The target was the translesion error-prone DNA polymerase V autoproteolytic subunit.

Target sequence: MKFFIPSDNPLIQPLPLFNDKVRAGFPSPAQDYIEQTLDLNELCITHPASTYFVRADGYSMINAGIHPGDILVVDRSLEAVHQDIVIAAIDGEFTVKLLSLHPTIQLQPMNEEFLPIDITAEDDLILFGVVTFVIHKTRTR

Starting minibinder sequence: RDLGMSARAQRLFRALLRIMAANGVSAKENQDQTFDIYMAGLKYAETHTDAEVIAYMERLVRQ

Computed backbone of the complex, before any changes:
């Protein structure tokens, strides 16, 4: 697995974000379809000093839309709450799971083929942030 | 396993946990320190042996 950090000085790169009017299929001047810009670094990286990226590997979170090879955006400044997707280390191994705080503390897979992990006071659970975005590359080349 | 950590990365993380415990540092209470030292260790591992990385991480914990 690989962990990545954001660039120290990312380029500011606002690109067109088309609104619903672009999908109407009628000819219009391009400025009528571009209401705003989007910079993916601004969208995904709210807290640069506490944000990192993880390439997912494994299948336990398929039902959350996380596939092997996806890039997870993880923010360590967020306090994890019930139903957050978290990067956790338990017994010296990293995993991505759904955090369940009620009725008991569990790390839950989003895949029926995997079992939840019950967390007791004896476990060495360490949270390394909340997953805020999943970046899925659709092109295989 | 979900994140697909390499065997080397797993060995280094377990070594860090042992170093922290041996120095009376709770990884649970010091999650940010644990993360920062681990990431520094992984970067150092690009050009150093496991023994050198472990010694490096031990120095970081004792600061």
């Amino acid at each position: 697995m690989k962990f990545f950090i954001p660039s120290d000085n990312p380029l500011i790169q606002p690109l067109p974000l088309f609104n619903d009017k672009v999908r109407a299929g009628f000819p219009s001047p391009a400025q009528d379809y571009i209401e705003q810009t989007l910079d993916l670094n601004e969208l995904c990286i709210t807290h640069p000093a506490s944000t990192y990226f993880v390439r997912a590997d494994g299948y336990s979170m398929i039902n959350a839309g996380i596939h092997p090879g996806d890039i997870l955006v993880v923010d360590r400044s967020l306090e994890a709450v019930h139903q957050d997707i978290v990067i956790a280390a338990i017994d010296g191994e990293f995993t991505v799971k759904l955090l369940s705080l009620h009725p008991t503390i569990q790390l839950q897979p989003m895949n029926e083929e995997f079992l939840p992990i019950d967390i007791t006071a004896e476990d060495d659970l360490i949270l390394f942030g909340v997953v805020t975005f999943v970046i899925h590359k659709t092109r295989t080349r | 396993r979900d994140l697909g950590m390499s065997a080397r990365a797993q060995r280094l993380f377990r070594a860090l946990l042992r170093i922290m415990a041996a120095n009376g540092v709770s990884a649970k209470e010091n999650q940010d320190q644990t993360f920062d030292i681990y990431m520094a260790g992984l970067k150092y591992a690009e050009t150093h042996t496991d023994a050198e990385v472990i010694a490096y991480m031990e120095r970081l914990v004792r600061q």

All structures were computer models, and effects on binding were predicted from them rather than measured.

The first trial made the mutation Ala27→Val in a binder loop, and predicted binding was greatly reduced. Ala27 had only grazed target Ile126, and with valine the binder could not be placed reliably. A branched side chain may have been too bulky there, although so faint a contact offered little evidence.

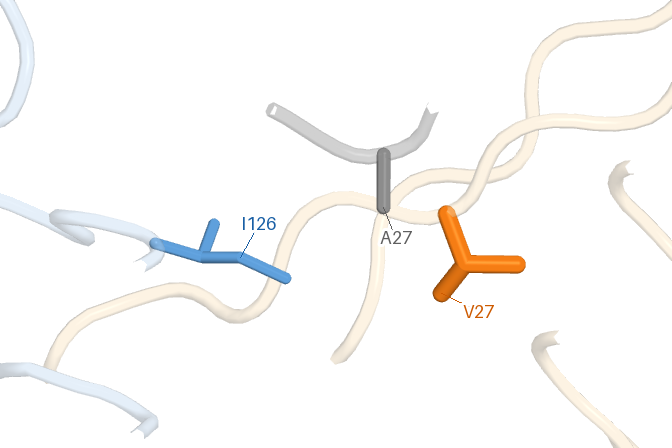
Ala27→Val, overlaid on the earlier pose near target Ile126, with the old side chain in gray, the new one in orange and the target residue in blue. Throughout, dashed lines are the polar contacts of just the one model drawn; some don't hold up in repeat predictions, and the text doesn't count them.

Tyr38→Asp, in the binder's second helix, was strongly disfavored by the calculation. The tyrosine ring had rested against target Phe94, whereas the aspartate variant had no dependable binding mode. Replacing a ring with a short, charged group probably removed useful packing and put a carboxylate against a hydrophobic surface.

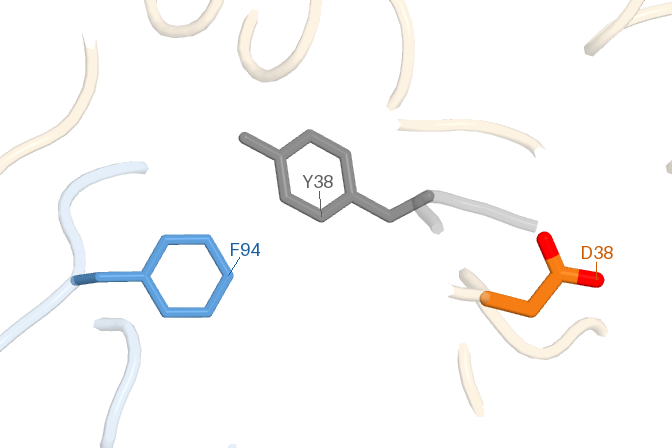
Tyr38→Asp, overlaid on the earlier pose beside target Phe94.

In the binder's first helix, Phe13→Lys ranked far lower than the starting design, which remained the incumbent. Phe13 had lain across target Ala89, Gly92, Phe94 and Phe128. With lysine the placement of the binder became uncertain, plausibly because this largely nonpolar patch offered nothing to compensate for burying a charge.

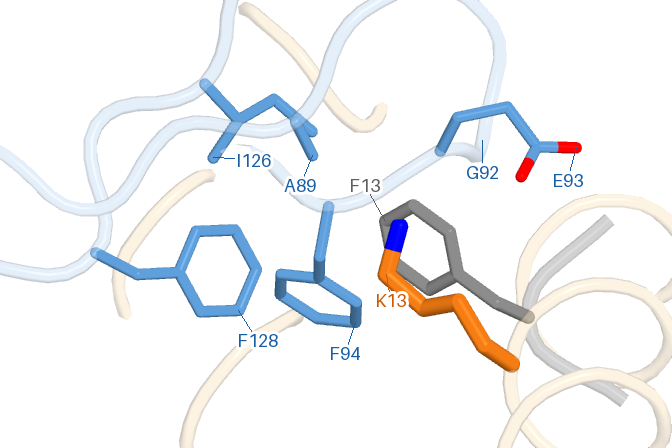
Phe13→Lys among target Ala89, Gly92, Phe94 and Phe128.

With Tyr38→Phe in the binder, the modelled interface improved greatly. The ring kept its contact with target Phe94 and also met target Phe3. Elsewhere, binder Leu3 reached target Val54, and binder Gly4 gained a backbone hydrogen bond with target Arg55. The mutation removed only a hydroxyl, which suggested that this aromatic site preferred a ring with no polar group to satisfy. The variant became the incumbent, and Phe38 was carried forward.

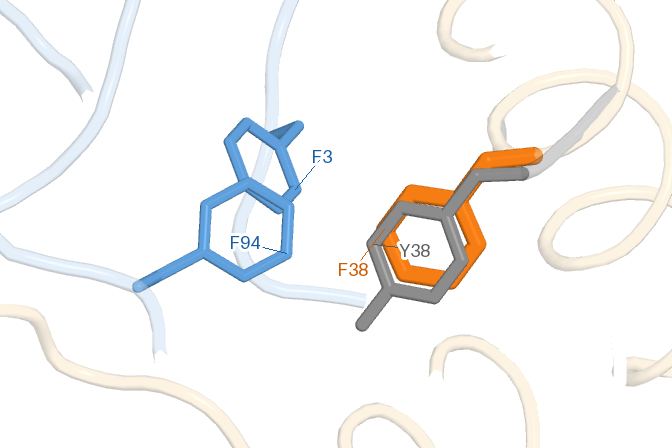
Tyr38→Phe beside target Phe3 and Phe94.

Phe35→Val, about a turn earlier in the same helix, was predicted to be harmful. Phenylalanine had spanned target Phe3, Tyr52, Arg76 and Phe128, but valine reached only Arg76 and Phe128. Binder Asp32 also lost its salt bridge to target Arg76. Binder Phe38 and Met39 picked up target Phe128 and Tyr52 respectively, yet these adjustments apparently could not replace the reach of the ring.

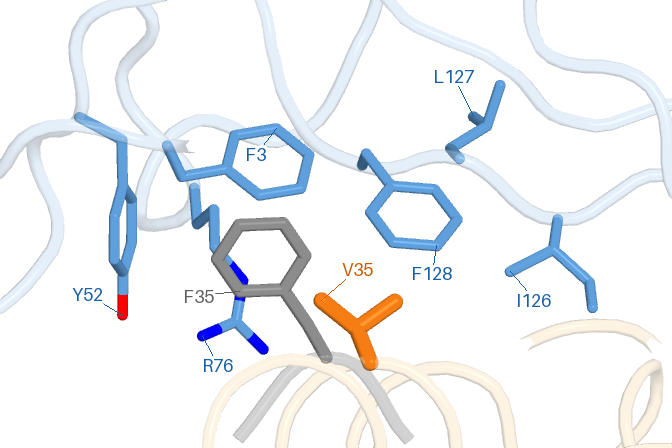
Phe35→Val with target Phe3, Tyr52, Arg76 and Phe128.

The calculation disfavored Ser6→Gln, a mutation in the binder's N-terminal loop. Serine had made no consistent contact, and glutamine only brushed target Met1 and Asp57. Nearby, binder Asp2 lost its backbone hydrogen bond with target Asp57 and its packing against target Thr95, while binder Leu3 left target Val54. The cost therefore seemed indirect, arising from a change in how the loop sat.

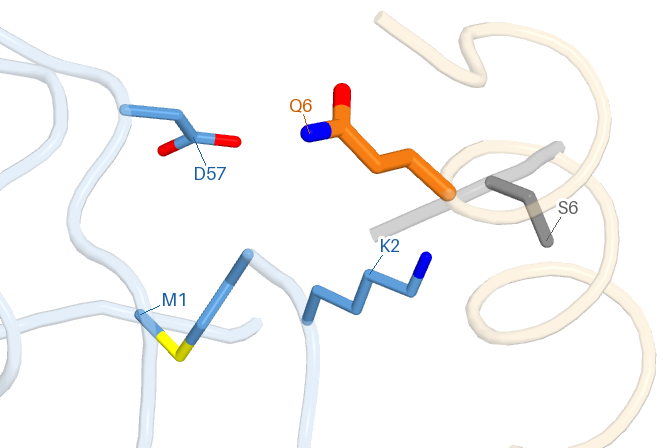
Ser6→Gln near target Met1, Lys2 and Asp57.

Leu3→Asn, in the same loop, sharply reduced predicted binding. Leucine had nestled among target Val54, Ile87, Phe94, Thr95 and Val96. Asparagine kept contact with Thr95 and formed hydrogen bonds, through side chain or backbone, with target Glu93, Thr95 and Val96. Meanwhile, binder Asp2 lost its hydrogen bonds to target Asp57, Ser60 and Thr95. The new polar contacts appeared to be a poor exchange for a hydrophobic anchor that also held its neighbor in place.

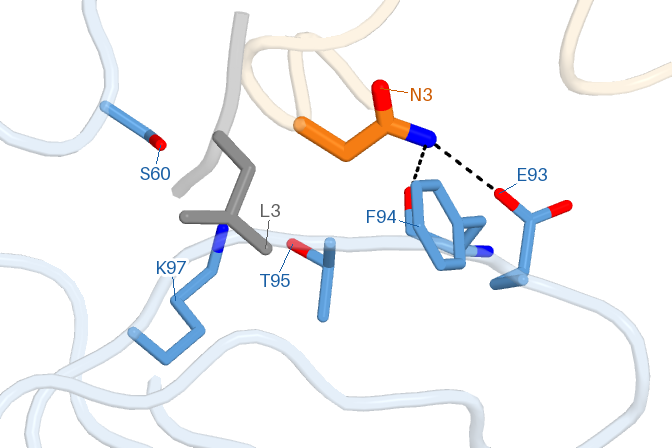
Leu3→Asn, with the old binder overlaid on the new pose near target Ser60, Glu93, Phe94, Thr95 and Lys97.

Gln10→Tyr, in the binder's first helix, ranked lower than the incumbent. Glutamine had hydrogen-bonded to the backbone of target Gly92, and tyrosine instead leaned against target Glu93 and Phe94. Binder Leu3 lost contact with target Thr95, while binder Lys28 gained a hydrogen bond to the backbone of target Asp123. These mixed changes did not clearly explain the result.

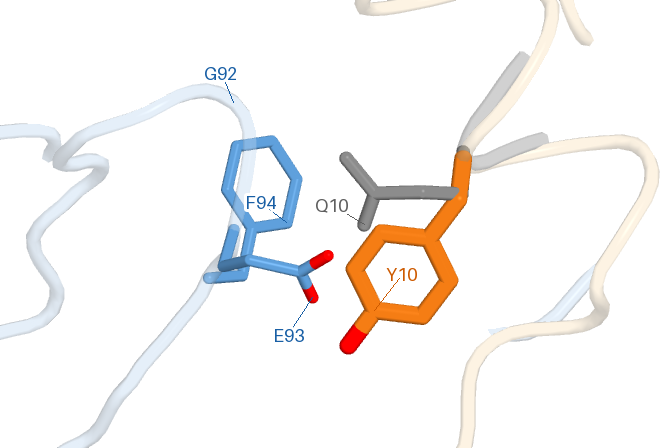
Gln10→Tyr beside target Gly92, Glu93 and Phe94.

When Met39→Trp was made in the binder's second helix, the modelled interface deteriorated badly. Tryptophan retained methionine's contact with target Phe3 and added target Ile5, but the binder shifted. Binder Gln31 no longer packed against target Leu127, nor binder Thr34 against target Phe128. The large, rigid indole may have gained its local contact by displacing the rest of the helix.

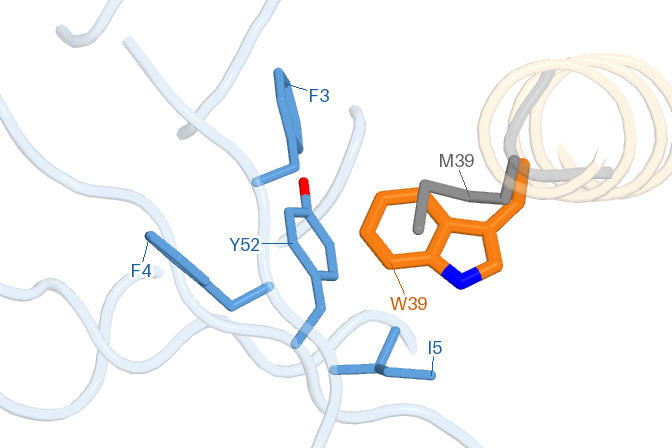
Met39→Trp with target Phe3, Phe4, Ile5 and Tyr52.

Ala9→Glu, in the binder's first helix, was predicted to be helpful and was carried forward in the new incumbent. Alanine had lacked a steady partner, and glutamate made only glancing contact with target Met1. Some interactions disappeared, including the hydrogen bonds from binder Gly4 and Gln10 to the backbones of target Arg55 and Gly92. The contacts alone did not account for the gain, though attraction to the target's amino terminus and Lys2 was a possible cause.

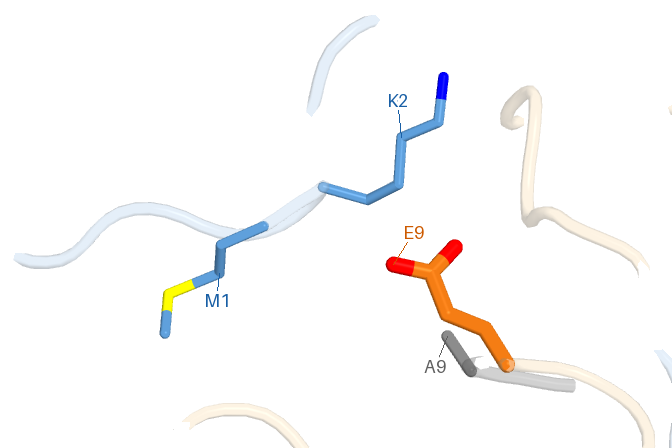
Ala9→Glu near target Met1 and Lys2.

Back in the binder's N-terminal loop, Asp2→Arg was heavily disfavored. Aspartate had formed a salt bridge with target Lys97, hydrogen bonds with target Ser60 and Thr95, and a backbone hydrogen bond with target Asp57. The arginine variant yielded no trustworthy pose. A long, positive side chain was probably both repelled by the lysine and unable to fit this compact polar site.

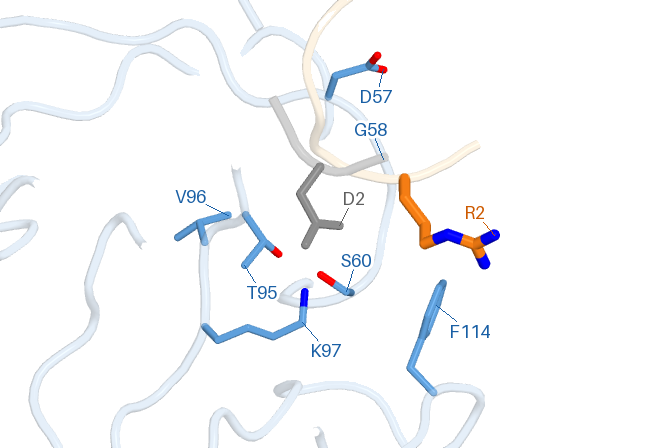
Asp2→Arg among target Asp57, Ser60, Thr95 and Lys97.

Predicted binding improved with Arg1→Ser at the binder's amino terminus, and this variant became the incumbent. Arginine had only skimmed target Asp57 and Gly58, and serine did likewise while also brushing target Glu93. The firmer gains lay elsewhere: binder Asp2 hydrogen-bonded to the backbone of target Val96, binder Met5 met target Glu93, and binder Phe38 met target Met1. A small, neutral side chain may have allowed the loop to settle more closely.

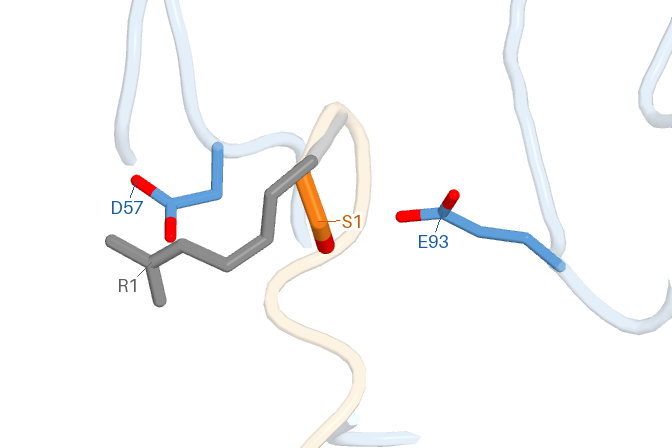
Arg1→Ser near target Asp57 and Glu93.

The binder mutation Glu9→Lys ranked far below the incumbent. In that incumbent, Glu9 both packed against target Met1 and hydrogen-bonded to its backbone. Lysine kept a hydrogen bond but lost the packing, and binder Phe38 also parted from Met1. Taken with the earlier advantage of glutamate over alanine, this was consistent with a preference for negative charge near the start of the target chain.

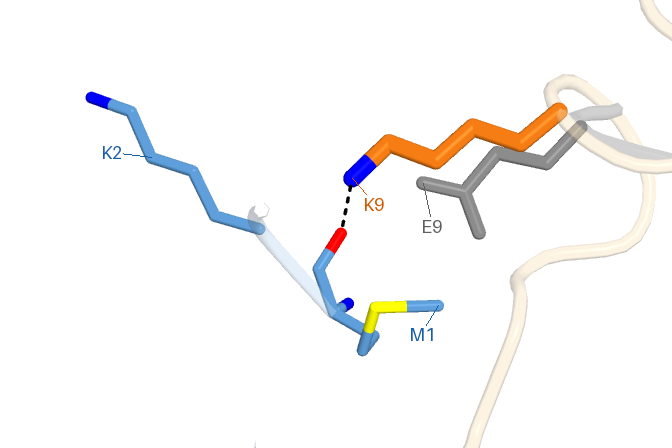
Glu9→Lys near target Met1 and Lys2.

Phe13→Asp, in the binder's first helix, was predicted to be very harmful. Of the target residues that the ring had covered, aspartate retained only Gly92, leaving Ala89, Phe94 and Phe128. Since lysine had also fared poorly here, the likely problem was the replacement of a broad hydrophobic surface by a charged group of either sign.

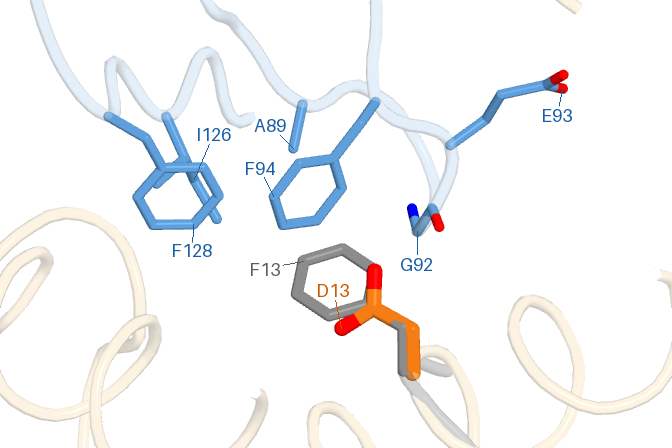
Phe13→Asp among target Ala89, Gly92, Phe94 and Phe128.

The modelled interface deteriorated with Met5→Val in the binder's N-terminal loop. Methionine had touched target Met1, Glu93 and Phe94, whereas valine lay against target Phe3 and Phe94. Binder Gly4 switched its backbone hydrogen bond from target Met1 to Arg55, and binder Asp2 lost its bond to the backbone of target Val96. Hydrophobicity alone seemed insufficient, and methionine's length and flexibility may have suited the loop better.

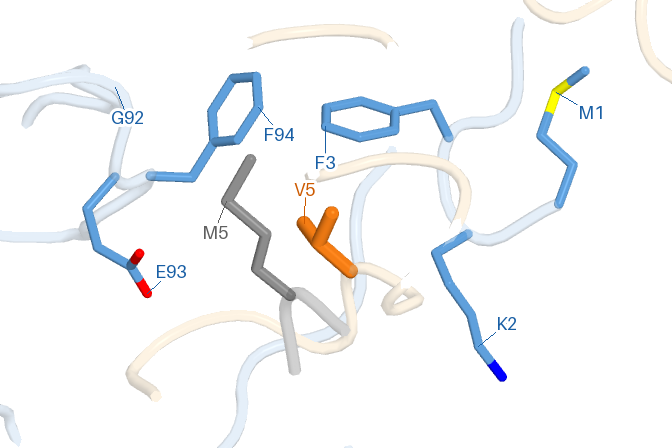
Met5→Val with target Met1, Phe3, Glu93 and Phe94.

Asp2→Tyr in the binder brought a large drop in predicted binding. Tyrosine preserved the backbone hydrogen bond with target Asp57 and rested against target Ser60, Thr95 and Phe114. However, it gave up the salt bridge to target Lys97 and the hydrogen bonds to target Ser60, Thr95 and Val96. Together with the arginine result, this pointed to a need for a small, negatively charged hydrogen-bond acceptor.

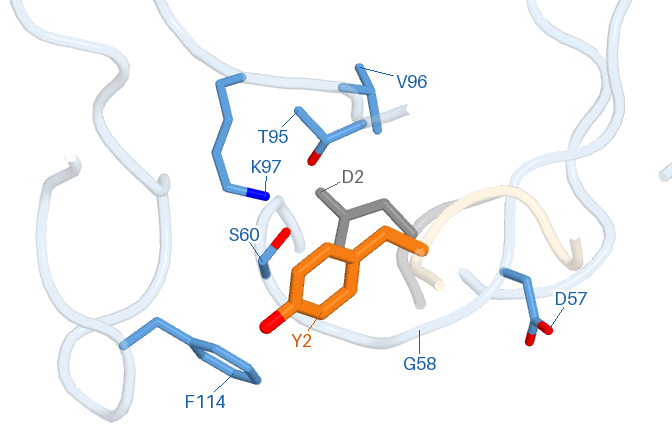
Asp2→Tyr among target Asp57, Ser60, Thr95, Lys97 and Phe114.

The best design overall combined Arg1→Ser, Ala9→Glu and Tyr38→Phe. It ranked far higher than the starting design, and its interface was predicted with confidence.

Final minibinder sequence: SDLGMSAREQRLFRALLRIMAANGVSAKENQDQTFDIFMAGLKYAETHTDAEVIAYMERLVRQ

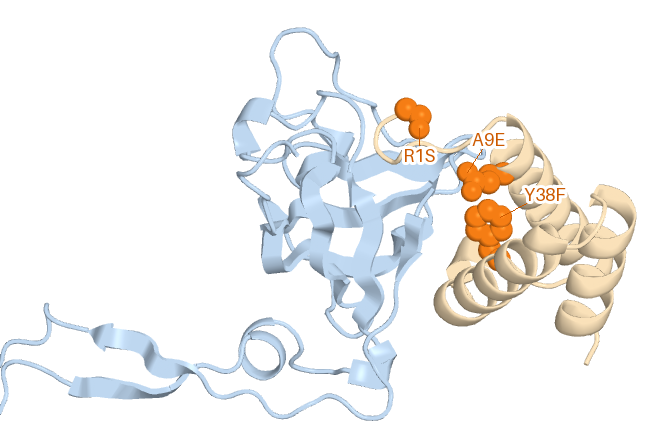
The final complex, with the target in pale blue, the binder in pale orange and the side chains from Arg1→Ser, Ala9→Glu and Tyr38→Phe as orange spheres.

The predictions favored a binder that covered the target's hydrophobic strand surface around Phe3, Phe94 and Phe128. Phenylalanines at binder positions 13, 35 and 38 carried much of this packing, supported by leucine at position 3 and flexible methionines at positions 5 and 39. The preferred polar anchor was binder Asp2, set among target Ser60, Thr95 and Lys97, accompanied by a small, neutral residue at binder position 1 and an acidic one at position 9. Binder Asp32 and Asp36 formed salt bridges with target Arg76, and binder Gln31 bonded to the backbone of target Leu127, although no trial tested those positions.

The calculation disfavored charged or polar groups at the hydrophobic anchors 3, 13 and 38, positive charge at binder positions 2 and 9, and shortening to valine at positions 5 and 35. Larger replacements at positions 2, 6, 10, 27 and 39 also ranked lower, even where they reached new target residues.